A Minibinder Against a Sel1 Repeat Protein

Start with a phenylalanine. It sits on a helix of our target, a Sel1 repeat family protein from an Alphaproteobacteria bacterium, with glutamates to either side. Our binder, 88 residues long, lays its strands across this helix and its neighbours.

The target: MHGKCLRRRRRRSRTGVGAHPAGKRGHMDIQAIHDHAVQVLAGKVPGTDRSAARALFAENAARGHVGSMVFLGIVLLDGVHGPQDIPAGVVWVRKAADAGHSEGEFLLGMCLAEGTGMERDLEQAIVWLRRAADKGHEEASFIFAELARRGHSDI

The starting binder: MKKKTIKLSNGTVVTVLERDGVVVVAFVSKVEGPLRLYAIVFDESPDGRFIKMRWVYVDNPEDVTDEDLLEIAEKYLEEAEKKAKKRR

Predicted starting complex, target first:
Amino acid sequence: MHGKCLRRRRRRSRTGVGAHPAGKRGHMDIQAIHDHAVQVLAGKVPGTDRSAARALFAENAARGHVGSMVFLGIVLLDGVHGPQDIPAGVVWVRKAADAGHSEGEFLLGMCLAEGTGMERDLEQAIVWLRRAADKGHEEASFIFAELARRGHSDI
Amino acid sequence: MKKKTIKLSNGTVVTVLERDGVVVVAFVSKVEGPLRLYAIVFDESPDGRFIKMRWVYVDNPEDVTDEDLLEIAEKYLEEAEKKAKKRR
Repeated sequence: MHGKCLRRRRRRSRTGVGAHPAGKRGHMDIQAIHDHAVQVLAGKVPGTDRSAARALFAENAARGHVGSMVFLGIVLLDGVHGPQDIPAGVVWVRKAADAGHSEGEFLLGMCLAEGTGMERDLEQAIVWLRRAADKGHEEASFIFAELARRGHSDI
Repeated sequence: MKKKTIKLSNGTVVTVLERDGVVVVAFVSKVEGPLRLYAIVFDESPDGRFIKMRWVYVDNPEDVTDEDLLEIAEKYLEEAEKKAKKRR
């Protein structure tokens, strides 16, 4: 009577939420596709151009994979192995930040501080950097402290 | 020119360069995937404006030395100084 595993309960949220073709989960799940795209971006997949990583991240990000939103945002913001598209990059960085991904929060904070693809807003930059820092993003914590040290000079 | 090296609790090494009111902060990212080098330039003018954030992809992060970070930080410091002079 045991060993009947709950695998037969696949009907939970997938049937109720989105009309997502079940065939998409065939042989690679979303995380595996993300990990592959990271290897492609790093130049570690022989015979595959690094520029192919962008399409993989884009497809995965469209499926809600937050880590892929981060990487898609990065490659669009900086034109990494493909054309730069700052407006699109900011969209994906903001989506990742809104989902609570600490690297997305860090990147959105930096975009706000610099005014990349949006109006410069140092107060909001600090808010987002603090959120990333509170989640253990050490680099965000360092930059947050540097901004605080340097931003209190005028009165 | 002032140089400072700081090790964060996650092991990230941060190099800080300062010269003539321009500050560069450089480090190798610990974020998942290919490691990236950030070079963040502060202009210490009264408006507190950031200048640039740059990415450099690193195939072998273990091979990135403090000297490599310093060289990259110096490059961006020089670039920022040229930009500041042109604004005058």

Every structure and binding outcome here comes from prediction, and none from measurement.

That phenylalanine is the target's Phe142, covered by binder Ile6, Leu8, Val14 and Val25. Further along, the binder's fourth and fifth strands reach target Phe106, Met110 and Asp78. Each design makes its substitutions in the running best, initially the starting binder.

We begin with Arg49Glu, and predicted binding seems level with the running best. Either side chain, on the fifth strand, only grazes target Arg120, which may be why reversing the charge matters so little. We keep arginine.

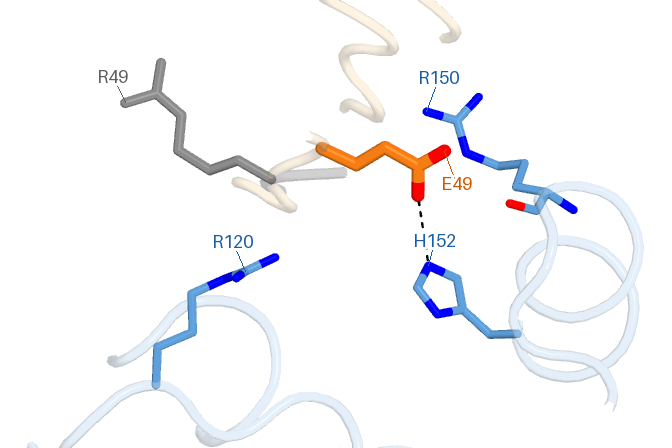
Arg49Glu near target Arg120, Arg150 and His152, with the old side chain gray, the new one orange and target residues blue. Here and below, any dashes link polar atoms that lie close in one sampled model; the description keeps to bonds found in a majority of the models.

Lys30Asp/Phe42Asp, computed against the running best, comes out strongly negative for binding. Loop residue Lys30 hardly reaches target Glu139, whereas Phe42, on the fourth strand, rests against target Glu146, Leu147 and Arg150. The variant has no reliable placement. An acid replacing that ring is a plausible cause, but the pair is not separated, and both are dropped.

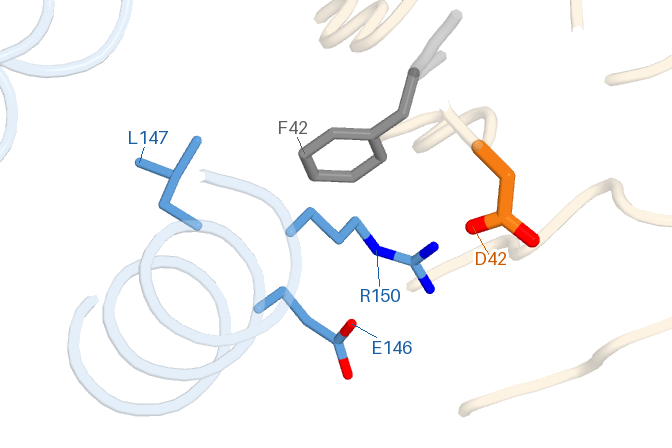
Phe42Asp, laid onto the earlier pose, with target Glu146, Leu147 and Arg150.

With Arg36Lys/Gly48Ala, predicted binding holds steady. On the fourth strand, Arg36 leans on target Ile74, while lysine finds no lasting partner. Position 48 trades a faint touch of target Arg120 for one of His152, and binder Leu35 and Arg49 gain contacts. These shifts may cancel, and the running best stands.

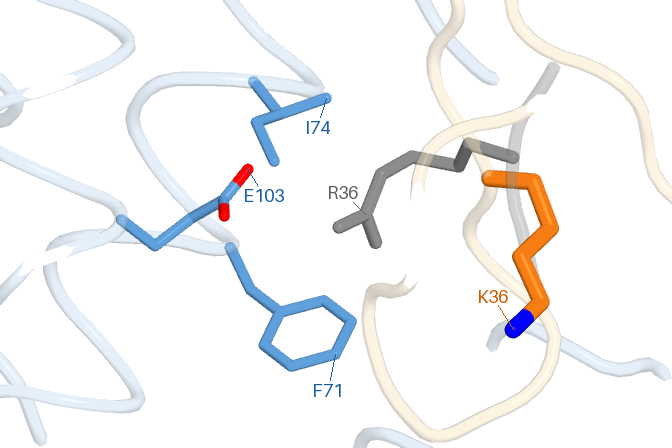
Arg36Lys with target Phe71, Ile74 and Glu103.

The model says Thr12Arg/Trp55Tyr weakens the interface. On the second strand, arginine turns threonine's hydrogen bond with target Glu139 into a salt bridge, but binder Leu8 and Asn10 lose their contacts with that glutamate. On the fifth, tyrosine still lies against target Asp78 without tryptophan's hydrogen bond. Either loss could matter, and neither substitution stays.

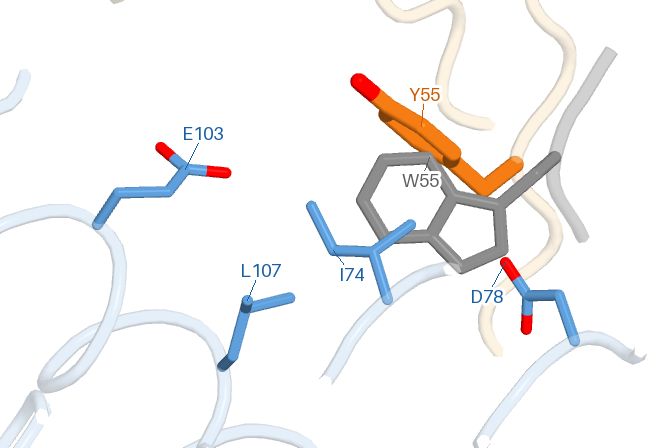
Trp55Tyr with target Ile74, Asp78, Glu103 and Leu107.

For Phe27Leu, predicted binding strength is far lower than for the running best. Leucine, on the third strand, still meets target Glu139 as the ring does. Binder Val31 loses target Glu103, and the loop at binder Ser9 gains backbone hydrogen bonds. The contacts hardly explain so large a drop. We keep phenylalanine.

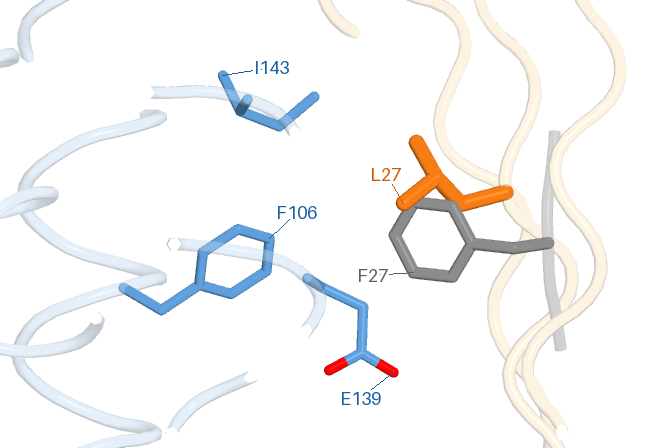
Phe27Leu with target Phe106, Glu139 and Ile143.

The computed outcome for Glu44Arg is flat. The fourth strand gives up its salt bridge with target Arg150, and arginine finds no replacement. Meanwhile, target Glu114 gains a salt bridge to binder Lys52 and loses a backbone hydrogen bond with binder Met53. The original bridge seems dispensable, though glutamate stays.

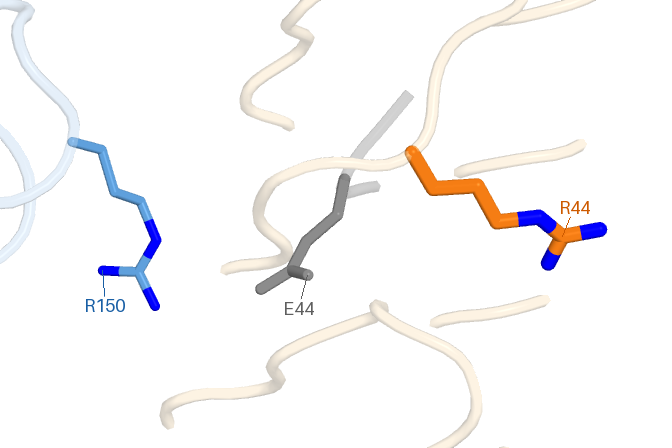
Glu44Arg with target Arg150.

With Arg49Ile, predicted binding improves. Where arginine merely brushes target Arg120, isoleucine makes a backbone hydrogen bond to it and nestles against target His152. Binder Val25, Ile51 and Tyr57 gain contacts with target Ile143, Ala113 and Asp78, although binder Phe42 leaves Arg150. A branched, nonpolar residue suits a strand and may seat this edge better than either charged one. This becomes the running best.

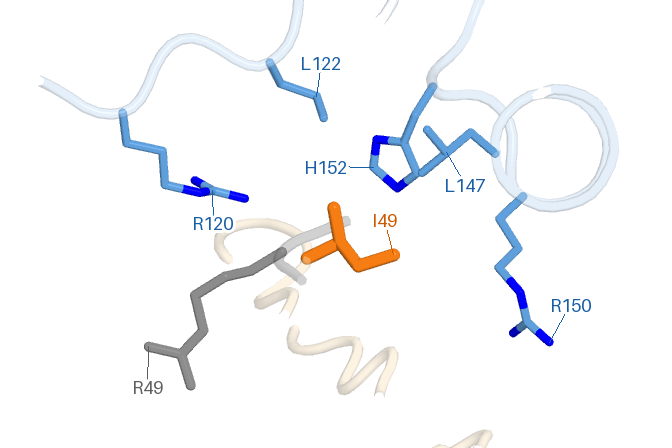
Arg49Ile, with the old binder laid onto the new pose, near target Arg120, Leu122, Leu147 and His152.

The model has Phe27His/Asp59Trp weakening the interface severely. Before, Phe27 lies on target Glu139 and loop residue Asp59 pairs with target Arg50. Afterwards, the binder cannot be placed with confidence. The more polar ring at 27, the removed acid, or both could be responsible. We discard the pair.

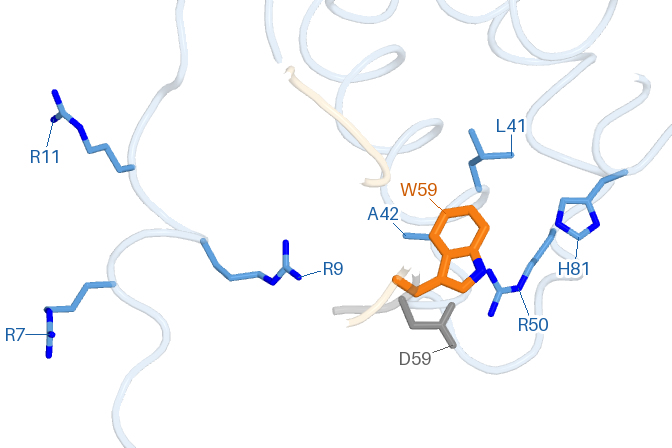
Asp59Trp with target Leu41, Ala42, Arg50 and His81.

Predicted binding for Met53Arg falls below the running best. Methionine, on the fifth strand, lies over target Phe106 and Met110. Arginine instead makes a salt bridge with target Asp78 and a backbone hydrogen bond with Glu114, while binder Lys52 and Arg54 lose Glu114. The new charge pair apparently cannot repay the lost nonpolar packing, so methionine stays.

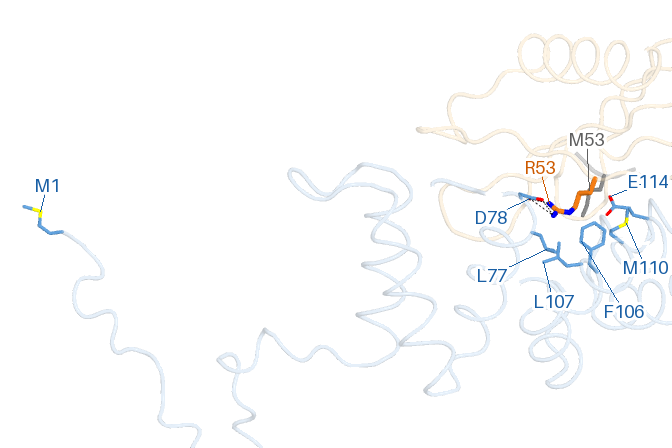
Met53Arg with target Asp78, Phe106, Met110 and Glu114.

Lys4Arg/Trp55Arg computes as positive for binding. On the first strand, lysine has no regular partner, but arginine reaches target Glu146 for a salt bridge, despite the like charge of target Arg149 nearby. Arg55 gives up tryptophan's packing on target Ile74 and Leu77 and forms a salt bridge with Asp78. Matching these two acids seems to outweigh the losses, though we cannot divide the credit. Both enter the running best.

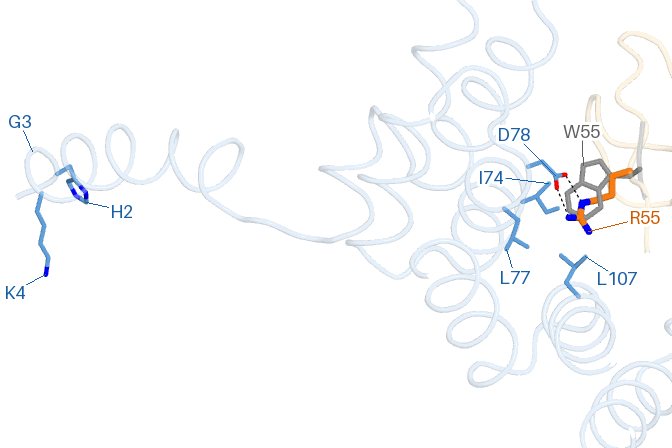
Trp55Arg with target Ile74, Leu77, Asp78 and Leu107.

With Asn10Met/Lys52Asn, binding is predicted to weaken. In the loop, methionine keeps contact with target Glu138 and adds a backbone hydrogen bond there, but its side chain cannot replace asparagine's bond to Glu139. Binder Leu8 loses Glu139 too. On the fifth strand, the shorter Asn52 scarcely reaches target Glu114, where lysine rests. Both may contribute, and both are dropped.

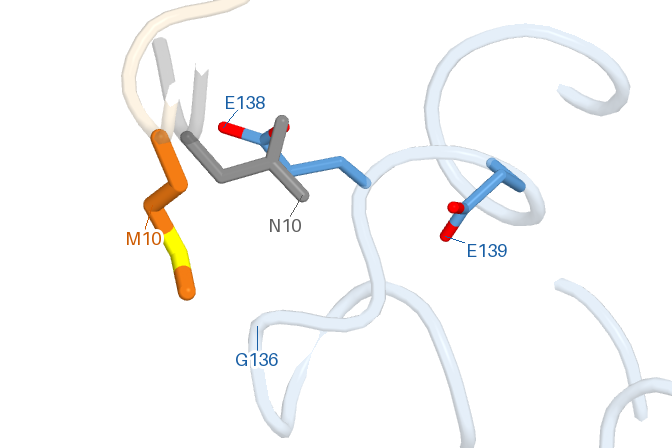
Asn10Met with target Gly136, Glu138 and Glu139.

The model says Phe27Ser greatly weakens the interface. Serine only skims target Glu139, binder Leu8 comes away from Glu139 and Phe142, and binder Asn10 loses its hydrogen bond. Perhaps the ring supports this whole corner. The running best is unchanged.

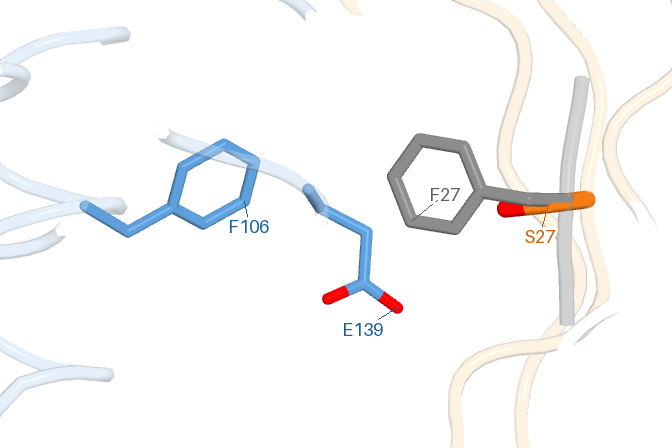
Phe27Ser with target Phe106 and Glu139.

Binding strength for Leu8Glu is predicted to be far lower. Leucine, on the first strand, spans target Glu138, Glu139 and Phe142. Glutamate keeps only Glu138, setting acid against acid, and binder Arg4, Asn10 and Thr12 lose contacts too. Repulsion and lost cover for Phe142 are the likely reasons. Leucine stays.

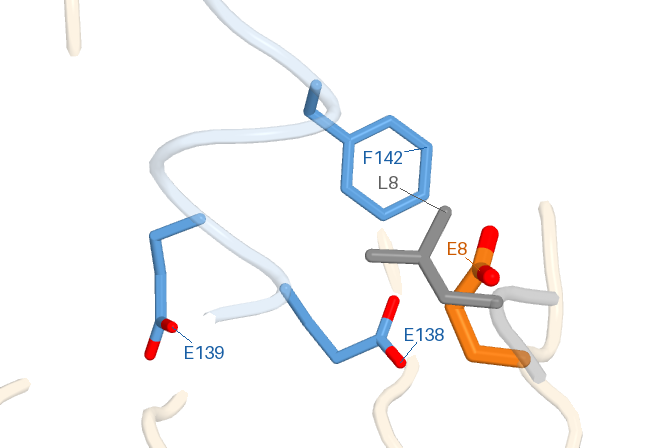
Leu8Glu with target Glu138, Glu139 and Phe142.

Against the running best, Lys30His/Arg55Asn computes as negative for binding. Position 30 stays marginal to target Glu139. Asparagine still touches and hydrogen bonds to target Asp78, but the salt bridge is gone. That suggests the charge at 55 helps, though the histidine clouds the comparison. We keep neither.

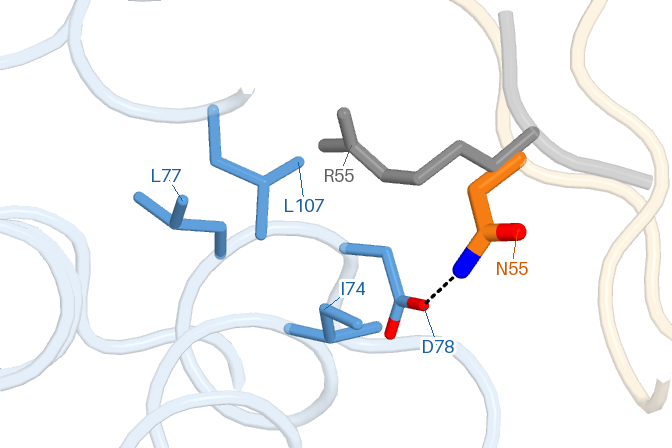
Arg55Asn with target Ile74, Leu77, Asp78 and Leu107.

With Ile40Met/Met53Trp, predicted binding weakens. On the fourth strand, Met40 keeps isoleucine's partners, target Met110 and Ile143. Trp53 retains Met110, adds target Leu107 and hydrogen bonds to Glu114, but leaves Phe106, as arginine does here. That shared loss may matter, although this pair cannot settle it. Both are set aside.

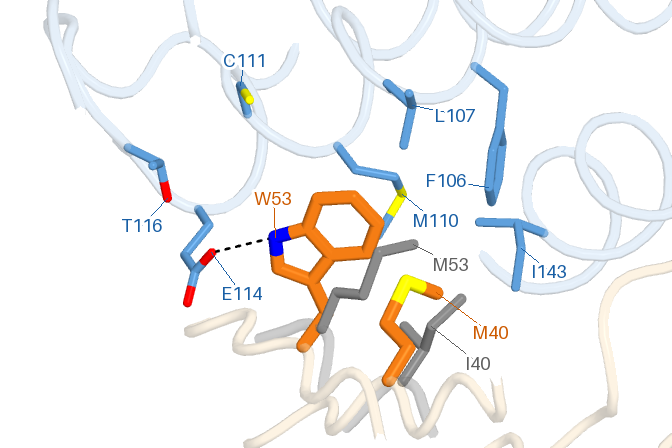
Met53Trp and Ile40Met with target Phe106, Leu107, Met110, Glu114 and Ile143.

For Phe27Ala, the model gives a much weaker interface. Alanine has no stable hold on the target. Binder Tyr38 picks up target Glu139, but Asn10 and Thr12 lose contacts with it, and Leu8 leaves target Phe142. Since leucine also fares badly, the broad, flat shape of phenylalanine probably counts as well as its nonpolar character. The ring stays.

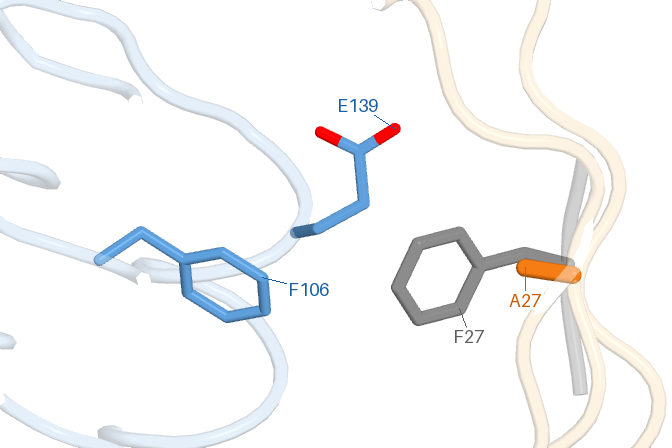
Phe27Ala with target Phe106 and Glu139.

Predicted binding for Tyr38Arg/Glu44Gln seems lower than for the running best. On the fourth strand, tyrosine both hydrogen bonds to target Glu103 and lies on Phe106, while arginine offers only a salt bridge to Glu103. Glutamine loses glutamate's bonds to target Arg150 and His152, and several contacts at Glu139 and Ile143 go. Given the earlier tolerance at 44, I suspect the tyrosine's loss, without proof. We drop both.

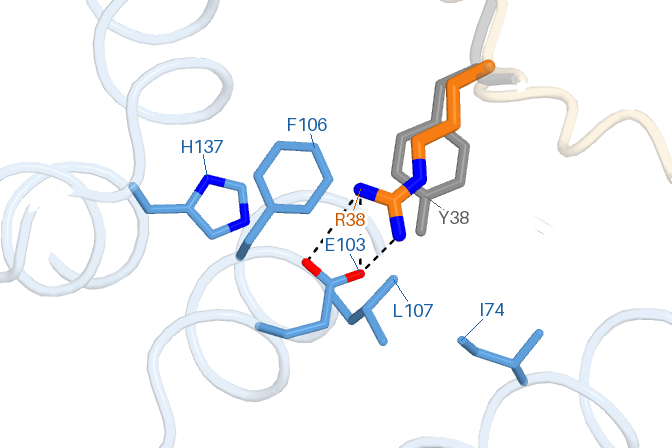
Tyr38Arg with target Ile74, Glu103, Phe106 and Leu107.

Val31Leu/Arg36Trp comes out positive for computed binding. In the loop, leucine keeps valine's contacts with target Phe71 and Glu103 and extends to Val70. Arg36 by now has no consistent partner, whereas tryptophan settles on target Phe71 and Ile74. Larger nonpolar side chains plausibly cover this greasy patch better, though neither is tested alone. Both are carried forward.

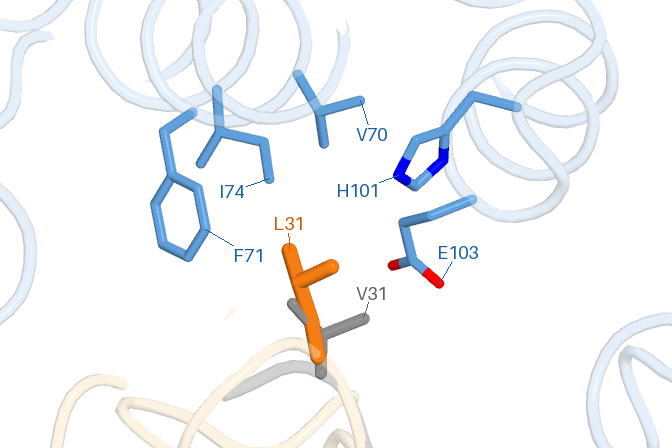
Val31Leu with target Val70, Phe71, Ile74 and Glu103.

That gives our best design, Lys4Arg/Val31Leu/Arg36Trp/Arg49Ile/Trp55Arg, with a confidently modelled interface and far better predicted binding than the start.

Its sequence: MKKRTIKLSNGTVVTVLERDGVVVVAFVSKLEGPLWLYAIVFDESPDGIFIKMRRVYVDNPEDVTDEDLLEIAEKYLEEAEKKAKKRR

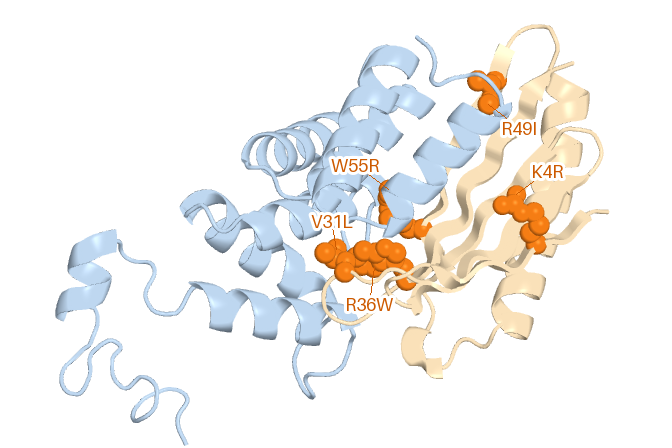
The final complex, with the target pale blue, the binder pale orange and side chains that differ from the start as orange spheres.

So what does this target want? The predictions favor nonpolar cover along its helices. Binder Phe27 at target Glu139 and Leu8 at Phe142 have the clearest support, followed by Met53 over Phe106 and Met110. Binder Tyr38, Ile40 and Phe42 fill out that centre, though they are only changed in pairs. At the ends, the predictions favor Ile49 against target His152, and Leu31 with Trp36 over target Val70, Phe71 and Ile74.

Among polar contacts, they favor arginines together at binder positions 4 and 55, facing target Glu146 and Asp78, and keeping binder Asn10 and Thr12 hydrogen bonded to target Glu139. They argue against shrinking Phe27, putting an acid at position 8, or trading central nonpolar packing for a salt bridge.